# A minibinder against an addiction module antidote protein

The starting design is a 90-residue minibinder that rests its first and third helices on a mostly helical surface of an addiction module antidote protein from Pseudomonadota.

Target sequence: MAEVLRRDPAYAVALLNSILEDGDQGELLIALRQMAKAFGGVPKVAEQAQLNRTHIYRTLSATGNPEIRSLSAILKTMGLRLAVQPIQTAQTAPHA

Starting binder: SIEAELERLIERSSELIRAYQNLIAAMSGDGEAKRQALQAAIQEFADLEAEYRRLIGSATSDDPTEASDVLGLVKHFRRRMEKRLEEARQ

Binder helix 1 lies against the target's Met1, Val4, Asp8 and Tyr11. Helix 3 covers the target's Leu15, Ile19 and Ile30, with salt bridges to Glu21, Asp22, Glu27, Arg33 and Lys37.

All structures and mutation effects here come from prediction rather than measurement. Each mutant is built from, and compared with, the best binder so far, called the reference.

## The ends of helices 1 and 3

The first mutant changes asparagine 22 to lysine and arginine 84 to phenylalanine. Asn22 has no stable target contact, and Arg84 only grazes the target's Glu21. The pair is expected to raise affinity and becomes the reference. Lys22 brushes the target's Asp8, while Phe84 finds no lasting partner. A positive charge near Asp8 may help, but the two effects cannot be separated.

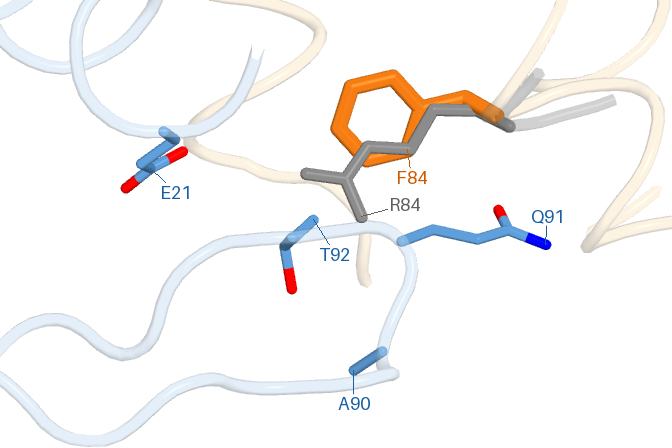
Arginine 84 to phenylalanine near target Glu21 and Thr92, with the old side chain gray, the new one orange and target residues blue. The close-ups each come from a single predicted structure, whose polar contacts are dashed; the discussion ignores those that don't recur across predictions.

Next come arginine 80 to proline and lysine 83 to isoleucine. Arg80 hydrogen-bonds to target Ser18 and pairs with Glu21, and Lys83 pairs with Asp22. This sequence is predicted to bind more loosely. Pro80 just reaches Asp22, and Ile83 loses contact. Removing positive charges from an acidic patch and putting proline in a helix could both contribute.

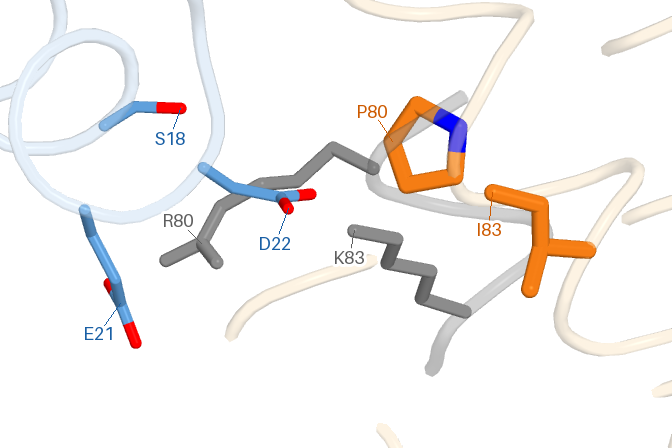
Arginine 80 to proline and lysine 83 to isoleucine, with target Ser18, Glu21 and Asp22.

## Around the target's Tyr11 and Ile30

Glutamine 21 to aspartate replaces a side chain that rests on target Tyr11 and Ala14 and hydrogen-bonds to the Ala14 backbone. According to the prediction, the binder becomes better at holding the target, and this mutant is the new reference. Asp21 hydrogen-bonds to Tyr11, and the binder's Lys22 gains a salt bridge to Asp8. The short carboxylate appears well placed for the tyrosine.

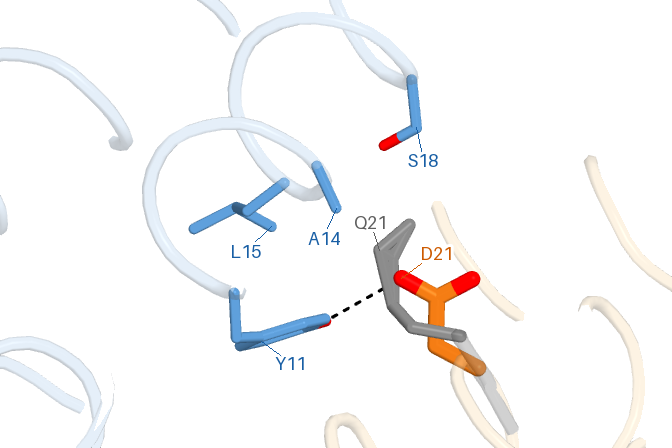
Glutamine 21 to aspartate, with target Tyr11 and Ala14.

Leucine 73 to valine shortens a residue lying against target Met1 and Ile30. Its predicted binding is judged worse than the reference's. Val73 touches only Met1, so leucine's length is probably needed to span both hydrophobic side chains.

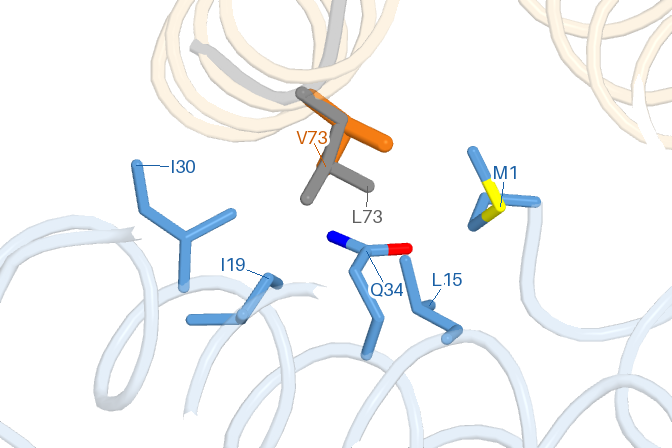
Leucine 73 to valine, with target Met1 and Ile30.

## The tip of helix 3

Glutamate 87 to arginine reverses a charge that has no regular partner on the target. The computed effect on binding is neutral, and the reference stays. Arg87 only skims target Thr92, apparently too peripheral a contact to matter.

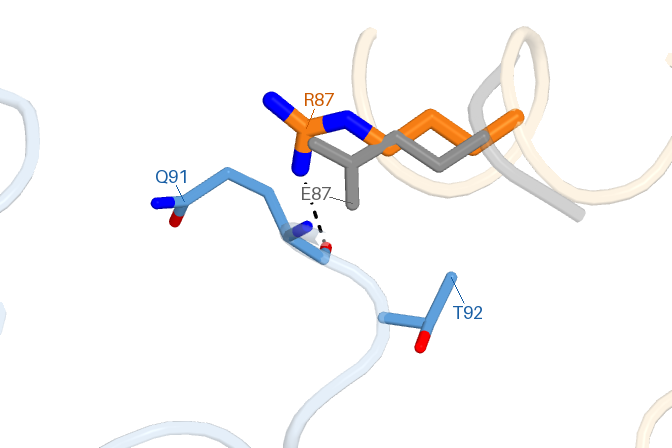
Glutamate 87 to arginine, with target Gln91 and Thr92.

## The Arg33 patch and the Asp8–Tyr11 face

Aspartate 69 to glutamate lengthens a residue that sits on target Ile30, forms a salt bridge with Arg33 and hydrogen-bonds to Gln34. The mutation is expected to lower affinity. Glu69 keeps these partners, but the binder shifts, and its Ser14 and Ile17 leave target Met1. The extra methylene may be accommodated at helix 1's expense.

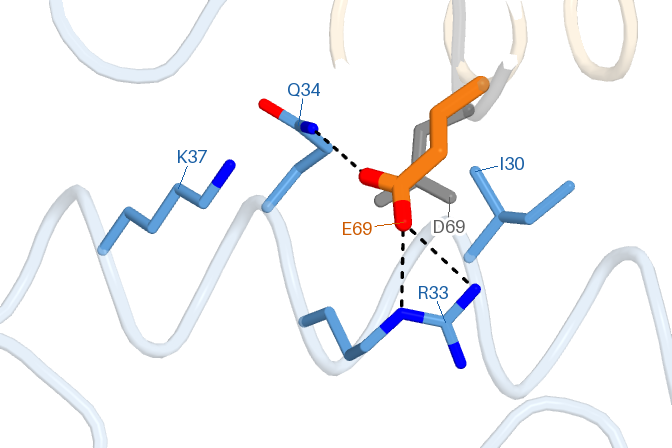
Aspartate 69 to glutamate, with target Ile30, Arg33, Gln34 and Lys37.

Another mutant combines aspartate 21 to threonine with proline 64 to alanine. Asp21 hydrogen-bonds to target Tyr11, and Pro64, in a loop, leans on target Arg33. The modelled binding is looser. Neither new residue holds a contact, and the binder's Ser14 and Ile17 again leave Met1. Either substitution could be responsible.

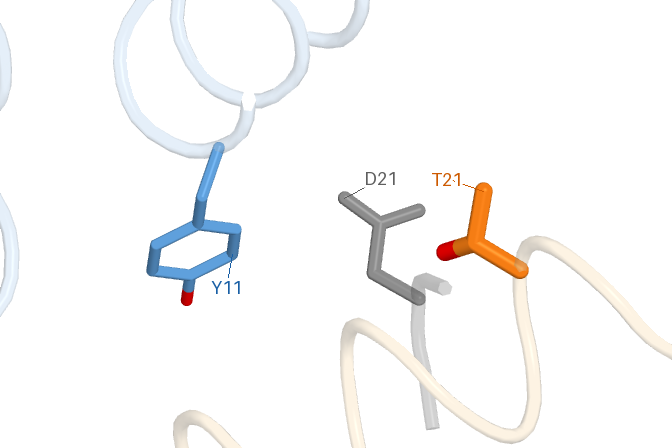
Aspartate 21 to threonine, with target Tyr11.

Aspartate 69 to glutamine puts a neutral amide against target Ile30, Arg33 and Gln34. The prediction makes this binder far worse at holding the target. Gln69 retains Ile30 and Gln34 but has no salt bridge to Arg33. Since the similarly sized glutamate costs less, the negative charge seems important.

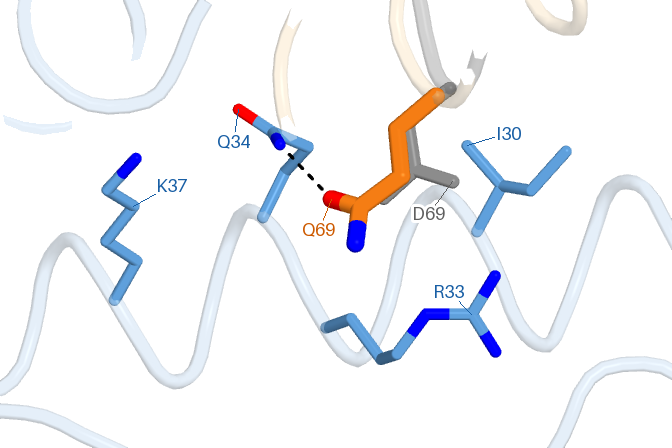
Aspartate 69 to glutamine, with target Ile30, Arg33, Gln34 and Lys37.

Arginine 18 to lysine alters a residue that lies across target Val4, Asp8 and Tyr11, pairing with Asp8. Predicted binding is about equivalent, and the reference is unchanged. Lys18, also long and positive, reproduces those contacts.

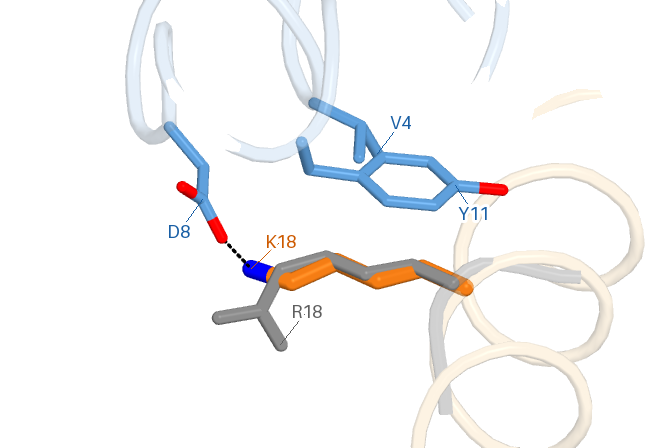
Arginine 18 to lysine, with target Val4, Asp8 and Tyr11.

Aspartate 69 to alanine removes the carboxylate that engages target Arg33 and Gln34 beside Ile30. The computed effect is strongly unfavorable. No reliable bound arrangement emerges, so new contacts cannot be described, but the result fits a role for Asp69 as an anchor.

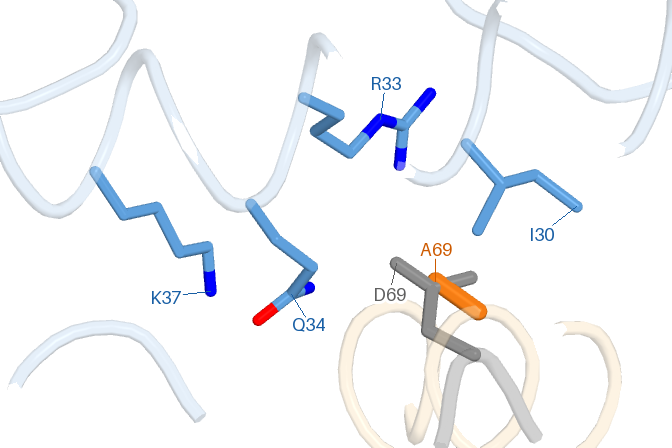
Aspartate 69 to alanine, with target Ile30, Arg33, Gln34 and Lys37.

Arginine 18 to alanine trims the side chain spanning target Val4, Asp8 and Tyr11. It is expected to leave affinity roughly intact and is not carried forward. Ala18 touches only Tyr11. The lost salt bridge thus looks dispensable, perhaps because the binder's Lys22 also pairs with Asp8.

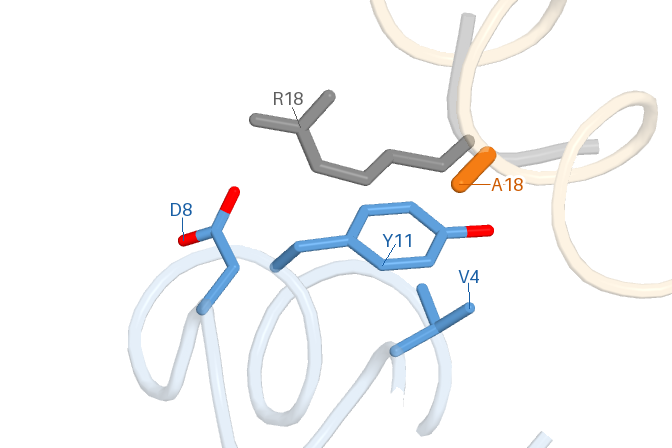
Arginine 18 to alanine, with target Val4, Asp8 and Tyr11.

## Beside the target's Lys37

Glutamate 66 to methionine replaces an acid that hydrogen-bonds to target Gln34 and forms a salt bridge with Lys37. This sequence is predicted to bind much more loosely. Met66 merely rests against Lys37, and the binder's Pro64 leaves Arg33. Nonpolar contact seems a poor substitute for the charge pair.

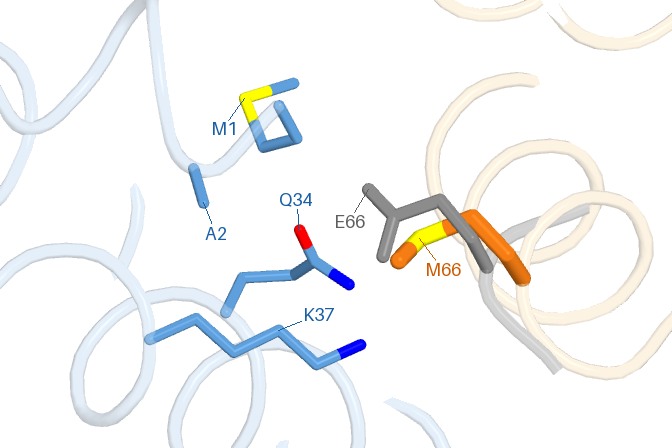
Glutamate 66 to methionine, with target Gln34 and Lys37.

Proline 64 to histidine and glutamate 66 to serine together alter the contacts with target Arg33, Gln34 and Lys37. According to the prediction, the binder holds the target less well. His64 has no steady partner, while Ser66 hydrogen-bonds to Lys37. That polar link may explain why the loss is smaller than with methionine, though the accompanying mutation clouds the comparison.

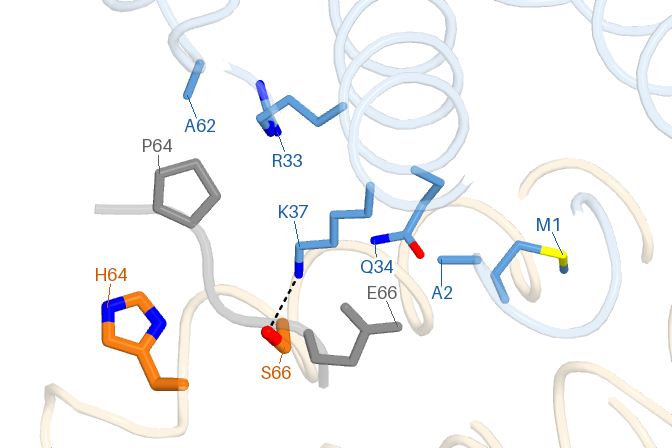
Proline 64 to histidine and glutamate 66 to serine, with target Arg33, Gln34 and Lys37.

## Along the middle of helix 3

Histidine 76 to methionine exchanges a ring that hydrogen-bonds to target Ser18 and Glu27 and touches Ile19 and Asp22. Its predicted binding is judged better, making it the reference. Met76 lies against Ile19 and Glu27, while the binder's Arg80 gives up its salt bridges and hydrogen-bonds to Ser18. A flexible nonpolar chain may suit Ile19 better, with Arg80 taking over the polar role.

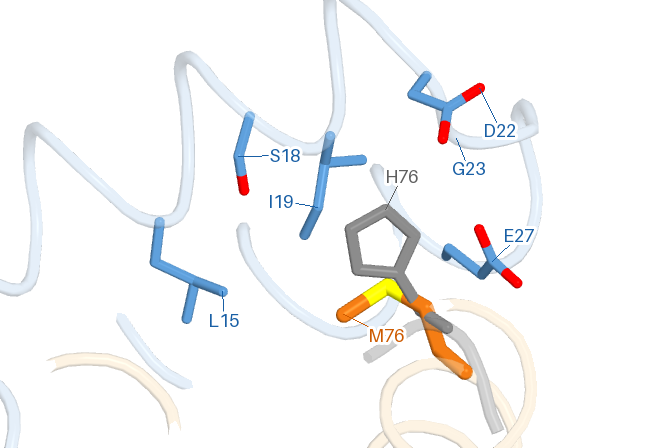
Histidine 76 to methionine, with target Ser18, Ile19, Asp22 and Glu27.

Aspartate 69 to glutamate returns on this new reference, where Asp69 still engages target Ile30, Arg33 and Gln34. The computed effect is strongly unfavorable. Glu69 keeps those partners and adds a salt bridge to Lys37, but the binder's Pro64 loses Arg33 and its Lys83 loses Asp22. Side-chain length again seems to matter alongside charge.

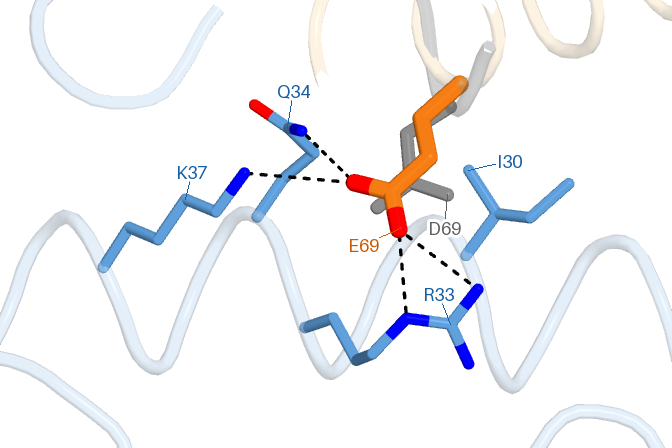
Aspartate 69 to glutamate, with target Ile30, Arg33, Gln34 and Lys37.

Glycine 72 to alanine adds a methyl group where the binder passes lightly over target Ile30. It is expected to lower affinity. Ala72 makes equally faint contact, and the binder's Glu15 now touches target Val4. These contacts do not explain the loss.

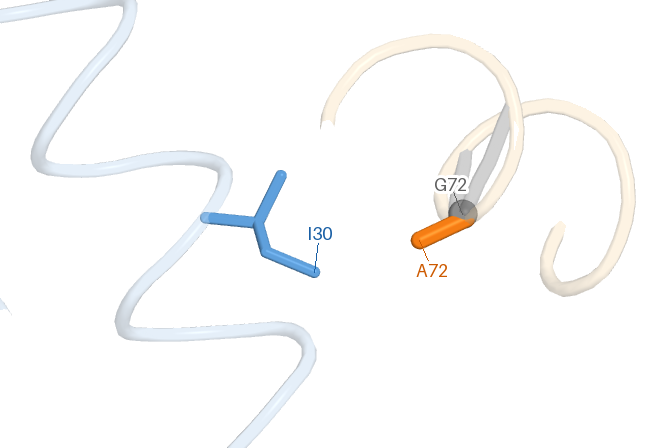
Glycine 72 to alanine, with target Ile30.

## The final design and the target's preferences

The best design carries glutamine 21 to aspartate, asparagine 22 to lysine, histidine 76 to methionine and arginine 84 to phenylalanine. It is predicted to bind far better than the start, with a confidently modelled interface.

Final binder: SIEAELERLIERSSELIRAYDKLIAAMSGDGEAKRQALQAAIQEFADLEAEYRRLIGSATSDDPTEASDVLGLVKMFRRRMEKFLEEARQ

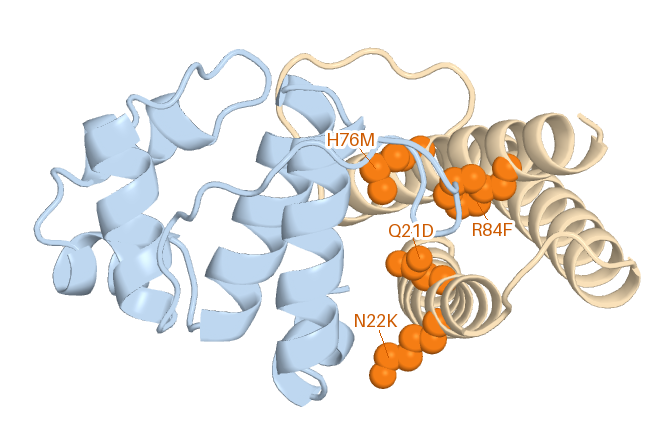
The final complex, with the target pale blue, the binder pale orange and side chains that differ from the start as orange spheres.

The predictions favor acids facing the target's Arg33, Gln34 and Lys37: specifically aspartate at binder position 69, and glutamate at 66. Further along helix 3, they favor leucine at 73 to span target Met1 and Ile30, and methionine at 76 against Ile19. On helix 1, they favor aspartate at 21 for target Tyr11. The binder's Pro64, Lys22, Arg80, Lys83 and Phe84 have support only from paired mutations, while positions 18 and 87 tolerate the changes tried.

The predictions argue against lengthening or neutralizing Asp69, making position 66 nonpolar, shortening Leu73, replacing Gly72 with alanine, or exchanging the basic pair at 80 and 83 for proline and isoleucine.